The binder covers a largely helical patch on a bacterial Imm33-like domain-containing protein, where exposed isoleucines, leucines and a proline lie among histidines and glutamates. It is an antibody Fv, numbered sequentially along each chain. All structures here, and all verdicts on whether binding is gained, lost or kept, come from computation rather than measurement.

Target sequence: MNIKESQLKICAKYQSEFEQLKPNEMVAIALDTLGQMPIVGQRIVLEKDEKVSWFIYCGEYSDANDFYKPIHWYHLIEILPEVLPYLGLEQGFRFIIDNEGYEDVWKDEN

Starting design: VH: QVQLVQSGAEVKKPGASVKVSCKAFGYNVLLYGIHWVRQAPGQGLEWVGWISMYYGITNYAQKFQGRVTMTRDTSISTAYMELSRLRSDDTAVYYCARFDFAKGALDIWGQGTMVTVSS VL: DIQMTQSPSSVSASVGDRVTIACRASESIDDFLNWYQQRPGKAPQLLIYAASTLQSGVPSRFSGSGSGTDFTLTINSLQPEDFATYYCQQDDGGPITFGGGTKLEIK

Structure prediction before any mutation:
């Protein structure tokens, strides 16, 4: 199953519109947390002039100024392929997944 | 003290295979990519492909599809590149390099491995 | 694949000169362009990433500029150790590609 097909399946499962990432689009990822669990993602609702919608970390969140690093989304194939099926979820969605089959996906309400 | 140390020079006949190793020191190999880049004598740099150290997922340049295999052994922090069905135009220095995702760049390079293919 | 065209292919210059090397991408790559220096007989070394950010330890006489398709590496007040080959390299998410290189020779 290719990446787009897996994204469409997740969108259908959780009743999301499909919001495809542009080929060169960036995601914000906490690179220093890779290898920890769970994996937590949030697609924020973009405000004027914002360009990065996806924010992803593993394990524990930190509010350090340099916690997130922007990377092209397709580099996630190299370092965190587990999140790729979820990246078609429309703005406002969150997910928590782990390596034992846990999956929690929801859309923020206001 | 971050470095990549590659295996020694190889001389091969056409039709043979070569396997080059790249051992990482001084950093967590699981957080970085390993790319392979070659340079024929007097020529520029040519990307061969990459391997993720954590997942073992690979991506090869189209030119090398079907002839190159990249593997790793995370227990010894080592990546490998094997090139099969060698021909004389595969004569080159083969580099491994660390990809730093935050920089989007190859920030640490191995010393290179000369592979000579001659009859 | 995105093709990277470097110019010139070689340049002769003297110690103290200002040199500019150009790199052009076949498609927009925003600022995802890197510069490498390769001294004779040595592995390449990262000079600049993200078009304009100097790698740690790189002298301030090196600078990078540009975005989109047109990029420039500038070396102010050349030193003897700067005589090398310079490569640009893109990372816009597909296969990475290098420019053809620019050899900087002593005049």
């Amino acid at each position: 199953m290719n990446i787009k097909e897996s994204q469409l399946k997740i969108c259908a499962k959780y009743q999301s519109e499909f919001e495809q990432l542009k080929p060169n689009e960036m995601v914000a990822i906490a690179l220093d947390t890779l290898g920890q669990m769970p994996i937590v993602g949030q697609r924020i609702v973009l405000e004027k002039d914002e360009k990065v919608s996806w924010f992803i970390y593993c394990g524990e969140y930190s509010d350090a100024n340099d916690f997130y690093k922007p990377i092209h989304w397709y580099h996630l194939i190299e370092i965190l392929p587990e999140v790729l099926p979820y990246l078609g979820l429309e703005q406002g969605f969150r997910f928590i997944i782990d390596n034992e089959g846990y999956e929690d996906v929801w859309k923020d309400e206001n | 003290q971050v470095q990549l140390v590659q295996s020694g020079a190889e001389v091969k006949k056409p039709g043979a295979s070569v396997k080059v190793s790249c051992k990482a020191f001084g950093y967590n190999v699981l957080l970085y990519g390993i790319h392979w880049v070659r340079q024929a004598p007097g020529q520029g740099l040519e990307w061969v492909g990459w391997i993720s150290m954590y997942y073992g997922i690979t991506n090869y340049a189209q030119k090398f599809q079907g002839r190159v295999t990249m593997t790793r052994d995370t227990s010894i922090s080592t990546a490998y590149m094997e090139l099969s069905r060698l021909r004389s135009d595969d004569t080159a220095v083969y580099y491994c390099a660390r990809f730093d995702f935050a920089k989007g760049a190859l920030d640490i390079w191995g010393q290179g491995t000369m592979v000579t293919v001659s009859s | 694949d995105i093709q990277m065209t470097q110019s010139p292919s070689s340049v002769s210059a003297s110690v103290g000169d200002r040199v500019t090397i150009a790199c052009r991408a076949s498609e927009s790559i925003d600022d995802f362009l890197n510069w490498y220096q390769q001294r004779p007989g040595k592995a390449p070394q990262l000079l600049i990433y993200a078009a304009s950010t100097l790698q740690s330890g790189v002298p301030s006489r090196f600078s990078g500029s540009g975005s989109g398709t047109d990029f420039t590496l500038t070396i102010n007040s050349l030193q003897p150790e700067d005589f090398a080959t310079y490569y640009c390299q893109q990372d816009d998410g597909g296969p990475i590609t290098f420019g053809g290189g620019t050899k900087l020779e002593i005049k």

At the outset, heavy-chain CDR-H2 lies along target Ile77 to Glu82, while CDR-H3 sits against target His75 and its neighbours. The light-chain loops reach target Met26, His72, Tyr74 and His75. Each variant is made from and compared with the baseline, the best design so far.

## Variant 1: heavy-chain Ile57Thr

Heavy-chain Ile57Thr is inferior to the baseline by the score. The CDR-H2 isoleucine rests against target Pro81, a pairing of two nonpolar side chains. Threonine is smaller and more polar, so it may cover the proline less well, though the variant cannot be placed reliably on the target.

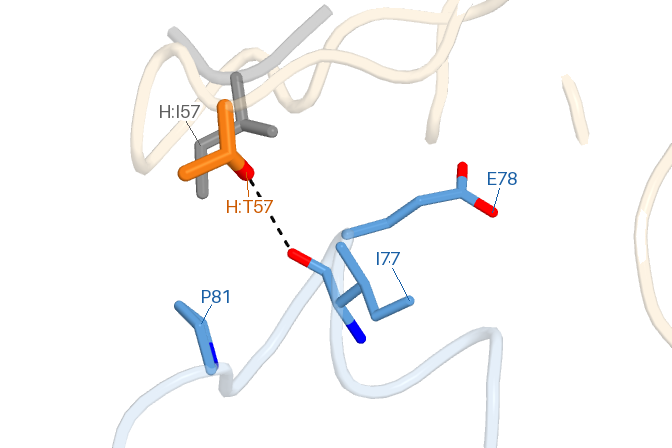
Heavy-chain Ile57Thr is shown with the old side chain in gray, the new one in orange, and target Ile77, Glu78 and Pro81 in blue. Each close-up shows one of several predicted models, with close polar atoms joined by dashes; the text follows the consensus of the predictions, so the two can differ.

## Variant 2: heavy-chain Tyr55Arg

Heavy-chain Tyr55Arg scores about level with the baseline and is not kept. The CDR-H2 tyrosine lies across target Ile79, Leu80, Pro81 and Glu82, hydrogen-bonding to the glutamate. Arginine trades these contacts for a salt bridge to Glu82, which plausibly offsets the lost packing. Elsewhere, the binder gains contacts with target Gly35 and Asn24 but loses packing against Leu31 and a hydrogen bond to Tyr74.

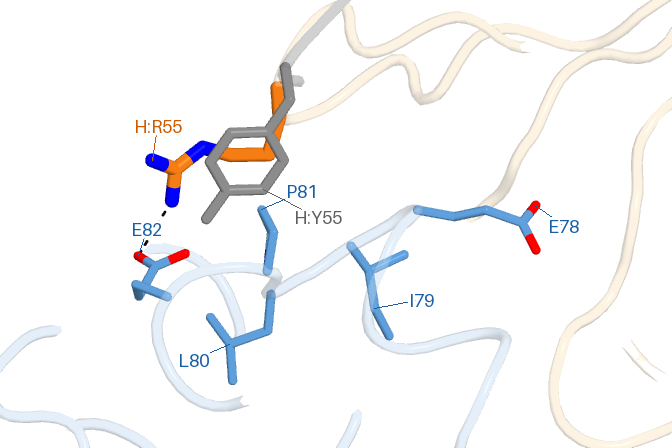
Heavy-chain Tyr55Arg is shown beside target Glu78 through Glu82.

## Variant 3: heavy-chain Phe101Tyr

By the score, heavy-chain Phe101Tyr is inferior. This CDR-H3 phenylalanine nestles among target Leu31, His75, Glu78 and Ile79. Tyrosine adds only a hydroxyl, which may be awkward to accommodate in that partly nonpolar site, but the modelled complex is too uncertain to confirm this.

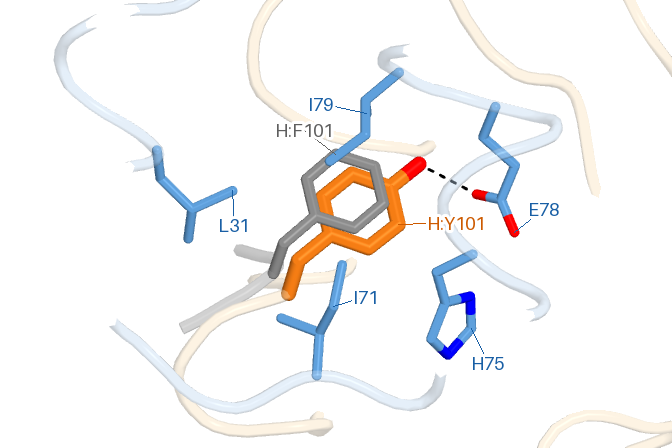
Heavy-chain Phe101Tyr appears among target Leu31, Ile71, His75, Glu78 and Ile79.

## Variant 4: heavy-chain Tyr55Trp

Heavy-chain Tyr55Trp gives an inferior score. No dependable binding arrangement emerges. Tryptophan remains aromatic, but it is bulkier and holds its hydrogen-bond donor in a different place, so it may fail to reach target Glu82 as the tyrosine hydroxyl does.

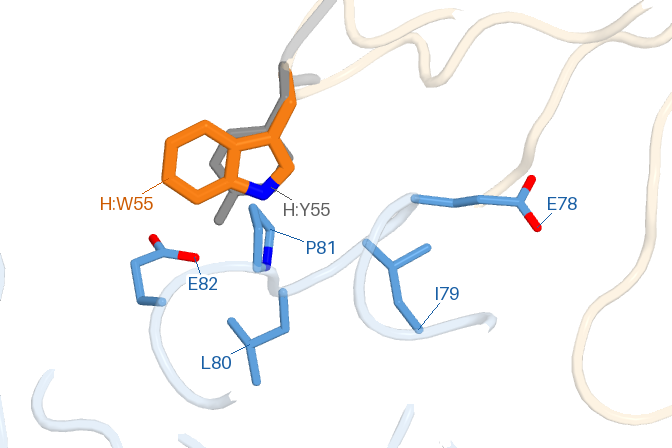
Heavy-chain Tyr55Trp is laid onto the baseline pose beside target Glu78 through Glu82.

## Variant 5: light-chain Asp91Trp

With light-chain Asp91Trp, the design is inferior by the score. The CDR-L3 aspartate hydrogen-bonds to target His75, a natural partner for a carboxylate. Tryptophan removes that acceptor and adds a large ring. Either could be responsible, and the variant's own contacts remain unresolved.

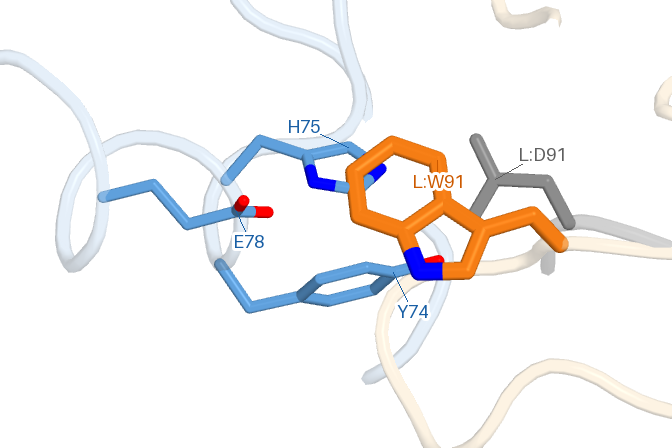
Light-chain Asp91Trp is overlaid on the baseline pose near target Tyr74, His75 and Glu78.

## Variant 6: heavy-chain Ser52His

The score rates heavy-chain Ser52His inferior to the baseline. The small CDR-H2 serine sits directly against target Glu78, which heavy-chain Trp50 also touches. There may be too little room for a histidine ring, although no trustworthy structure of the variant complex is available to show crowding.

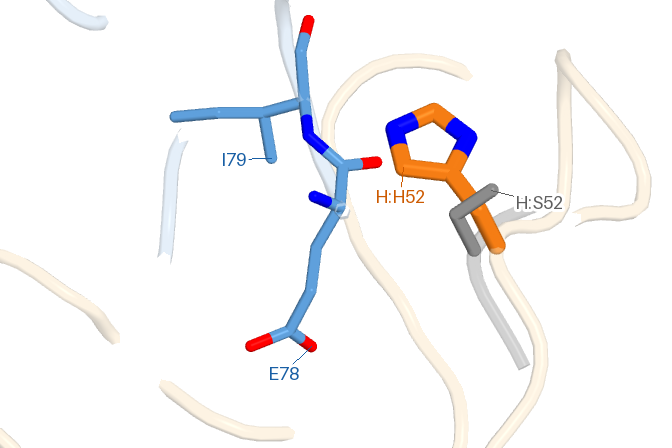
Heavy-chain Ser52His is superimposed on the baseline pose with target Glu78 and Ile79.

## Variant 7: light-chain Asp30Asn

Light-chain Asp30Asn leaves the score essentially unchanged, and the baseline stays. Both residues only graze target Asn24 from CDR-L1. Removing the charge while keeping the shape appears to matter little at so marginal a contact.

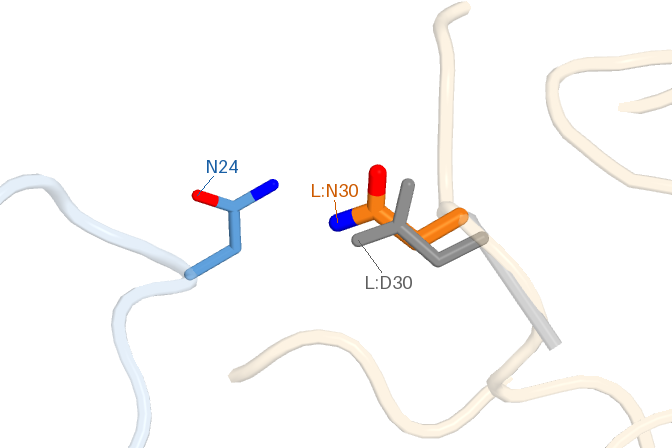
Light-chain Asp30Asn is drawn next to target Asn24.

## Variant 8: light-chain Asp91Leu

Light-chain Asp91Leu proves inferior by the score. Its placement on the target is uncertain, but a leucine side chain cannot hydrogen-bond to target His75. Because leucine is much nearer aspartate in size than tryptophan is, loss of the polar contact explains both substitutions better than bulk alone.

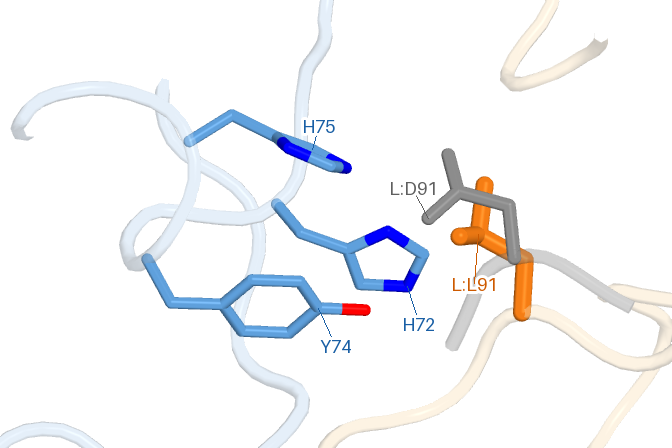
Light-chain Asp91Leu is shown with target His72, Tyr74 and His75.

## Variant 9: heavy-chain Phe101Leu

The heavy-chain Phe101Leu variant is inferior by the score. It yields no reliable complex. Leucine is still hydrophobic but lacks the broad, flat ring that lies against target His75 and Ile79, suggesting that this site depends on shape as well as nonpolar character.

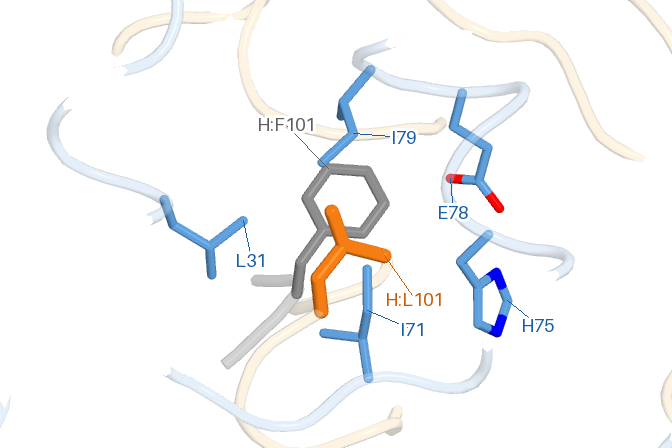
Heavy-chain Phe101Leu appears with target Leu31, Ile71, His75, Glu78 and Ile79.

## Variant 10: heavy-chain Gly33Ser

Heavy-chain Gly33Ser is superior by the score and becomes the baseline. Glycine makes no consistent target contact from this CDR-H1 position, whereas serine hydrogen-bonds to target Glu78. Heavy-chain Trp50, Ser52 and Phe101 already surround that glutamate, and a partly enclosed carboxylate generally benefits from a donor. The new bond probably outweighs the loss of contact between heavy-chain Tyr55 and target Leu80.

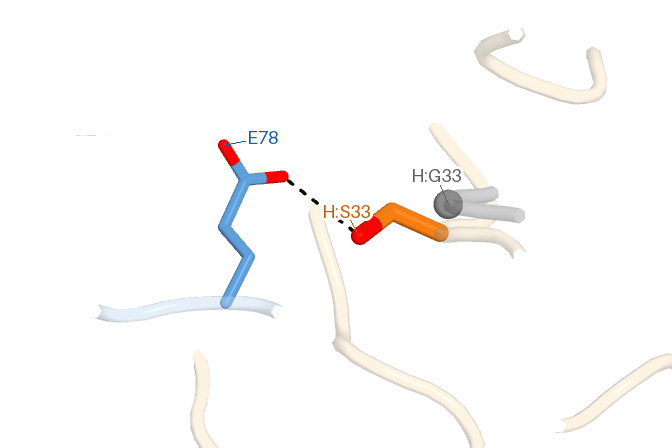
Heavy-chain Gly33Ser is drawn beside target Glu78.

## Variant 11: light-chain Asp30Glu

Light-chain Asp30Glu is comparable to the baseline by the score and is not carried forward. The longer side chain turns a glancing contact with target Asn24 into a hydrogen bond. Such a bond may be worth little at the interface's edge, where water competes for both partners.

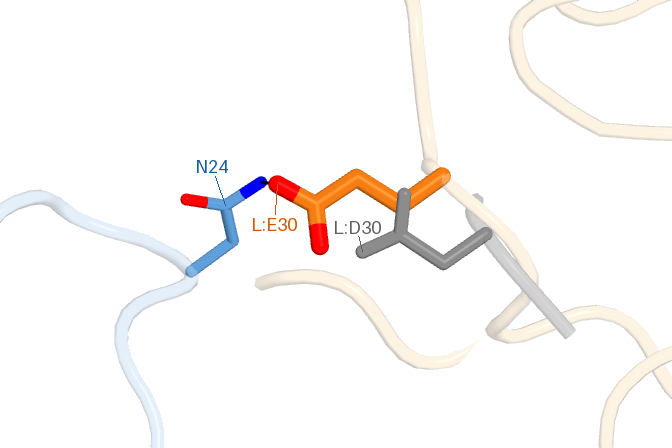
Light-chain Asp30Glu is shown near target Asn24.

## Variant 12: heavy-chain Tyr55Lys

Heavy-chain Tyr55Lys roughly ties with the baseline, so tyrosine stays. Lysine keeps the packing against target Ile79 and Pro81 and forms a salt bridge with Glu82. As with arginine, a long cationic side chain seems an adequate substitute.

Elsewhere, heavy-chain Phe101 exchanges target Leu31 for Ile71, and light-chain Phe32 exchanges target Met26 for Asn24. A backbone hydrogen bond from light-chain Asp92 to target Tyr74 is lost.

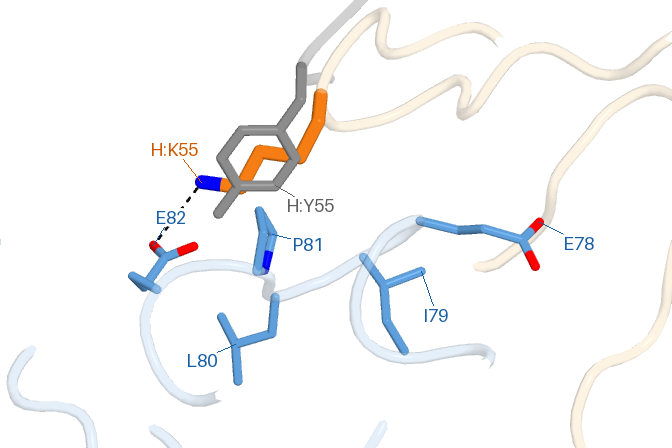
Heavy-chain Tyr55Lys appears alongside target Glu78 through Glu82.

## Variant 13: heavy-chain Phe101Tyr with Ser33

On the baseline carrying heavy-chain Ser33, heavy-chain Phe101Tyr is far inferior by the score. Phenylalanine still meets target Leu31, His75, Glu78 and Ile79, while the tyrosine variant again has no well-defined binding mode. The serine's bond to Glu78 evidently does not make the extra hydroxyl acceptable.

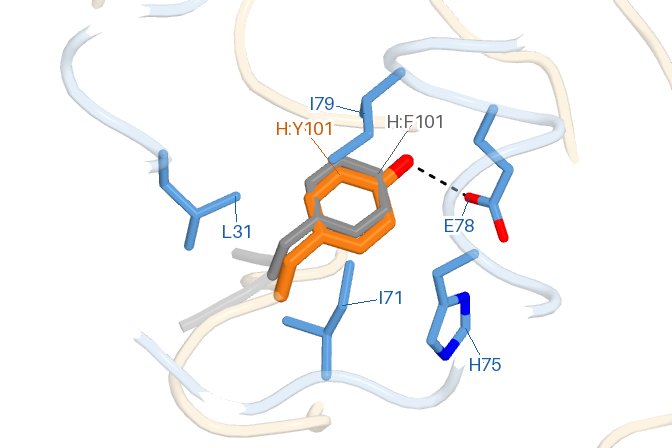
Heavy-chain Phe101Tyr is drawn with target Leu31, Ile71, His75, Glu78 and Ile79.

## Variant 14: light-chain Phe32Val

Light-chain Phe32Val earns a superior score and is carried forward. The CDR-L1 phenylalanine leans on target Met26 and His72, whereas valine only brushes His72. The backbone hydrogen bond from light-chain Asp92 to target Tyr74 also disappears. These losses do not explain the gain, though the large ring may have been an awkward fit.

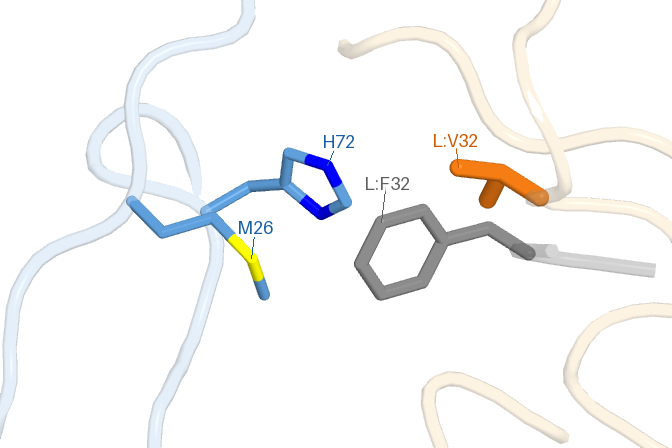
Light-chain Phe32Val is shown beside target Met26 and His72.

## Variant 15: heavy-chain Tyr54Ser

By the score, heavy-chain Tyr54Ser is superior, and it joins the baseline. The CDR-H2 tyrosine has no persistent contact with the target, and serine makes only faint contact with target Glu78. That hardly accounts for the result. One possibility is that removing an unused ring lets the loop settle more easily.

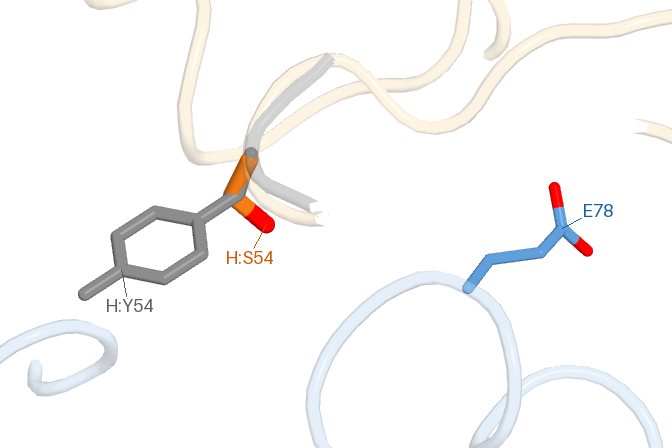
Heavy-chain Tyr54Ser appears near target Glu78.

## Variant 16: heavy-chain Tyr55Leu

Heavy-chain Tyr55Leu is far inferior to the baseline by the score. Leucine still touches target Ile79 and Pro81 but gives up Leu80 and Glu82, including the hydrogen bond. Heavy-chain Ile57 also loses its contact with target Ile77. Tyrosine, arginine and lysine all offer target Glu82 a polar partner, which is probably the key feature leucine lacks.

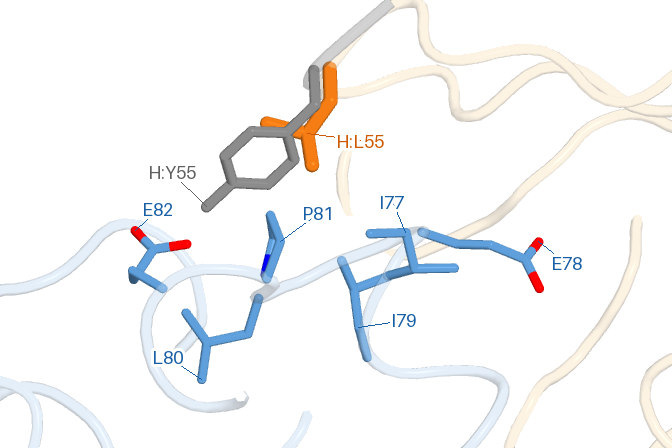
Heavy-chain Tyr55Leu is drawn along target Ile77 through Glu82.

## Variant 17: heavy-chain Ser33Asn

With heavy-chain Ser33Asn, the score is far inferior. Asparagine hydrogen-bonds to target Glu78 as serine does, but heavy-chain Ile57 no longer rests against target Ile77. The contacts explain little of so large a drop. The bigger amide may keep its bond only by disturbing the surrounding fit.

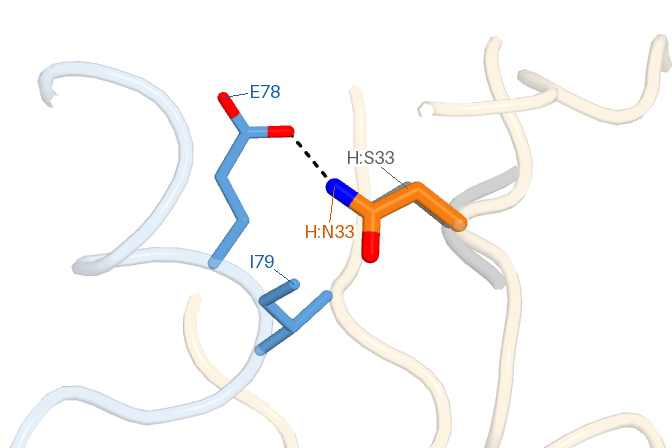
Heavy-chain Ser33Asn is shown with target Glu78 and Ile79.

## Variant 18: heavy-chain Phe101Tyr on the updated baseline

Heavy-chain Phe101Tyr, on a baseline that now also carries light-chain Val32 and heavy-chain Ser54, is far inferior by the score. Here the tyrosine can be placed: it lies against target His75, Glu78 and Ile79 and hydrogen-bonds to Glu78, but loses target Leu31. The added bond apparently cannot repay the lost nonpolar contact or the cost of accommodating the hydroxyl.

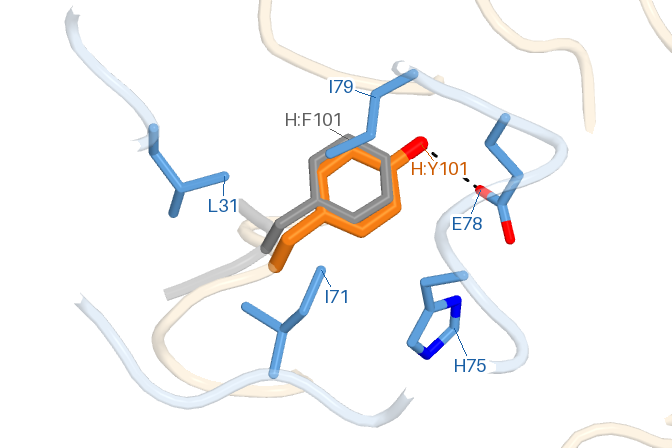
Heavy-chain Phe101Tyr is shown amid target Leu31, Ile71, His75, Glu78 and Ile79.

## The resulting design

The best design combines heavy-chain Gly33Ser and Tyr54Ser with light-chain Phe32Val. It is far superior to the start by the score, and its interface is predicted with confidence.

Final design: VH: QVQLVQSGAEVKKPGASVKVSCKAFGYNVLLYSIHWVRQAPGQGLEWVGWISMSYGITNYAQKFQGRVTMTRDTSISTAYMELSRLRSDDTAVYYCARFDFAKGALDIWGQGTMVTVSS VL: DIQMTQSPSSVSASVGDRVTIACRASESIDDVLNWYQQRPGKAPQLLIYAASTLQSGVPSRFSGSGSGTDFTLTINSLQPEDFATYYCQQDDGGPITFGGGTKLEIK

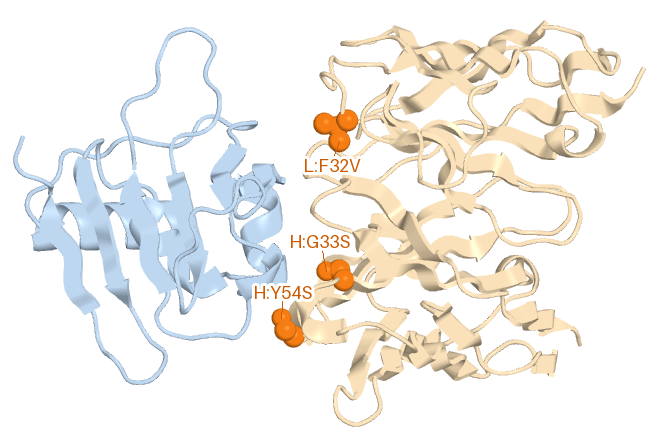
The whole final complex shows the target in pale blue and the binder in pale orange, with side chains that differ from the start as orange spheres.

## What the target favors

The predictions favor a binder centred on target His75 and Glu78. His75 takes aromatic packing from heavy-chain Phe99 and Phe101 and a hydrogen bond from light-chain Asp91. Glu78 lies against heavy-chain Trp50 and Phe101, with hydrogen bonds from heavy-chain Ser33 and, to its backbone, heavy-chain Ser52. Small serines are preferred at both of those positions, and phenylalanine is preferred to tyrosine or leucine at heavy-chain 101.

Heavy-chain 55 is best served by a long side chain whose polar tip reaches target Glu82: tyrosine, or comparably lysine or arginine. Nonpolar contacts flank this core, with heavy-chain Ile57 on target Ile77 and heavy-chain Leu31 on target Leu34. Heavy-chain Leu31, Trp50 and Phe99 are never varied, so their importance is inferred from contacts alone. At the margins, the predictions favor smaller residues over the aromatics at light-chain 32 and heavy-chain 54, while light-chain 30 accepts aspartate, asparagine or glutamate.

The predictions argue against larger side chains at heavy-chain 33 and 52, threonine at heavy-chain 57, and leucine or tryptophan in place of the polar partners of target His75 and Glu82. They reward an added hydrogen bond only in some settings, apparently where it serves the core without disturbing the packing around it.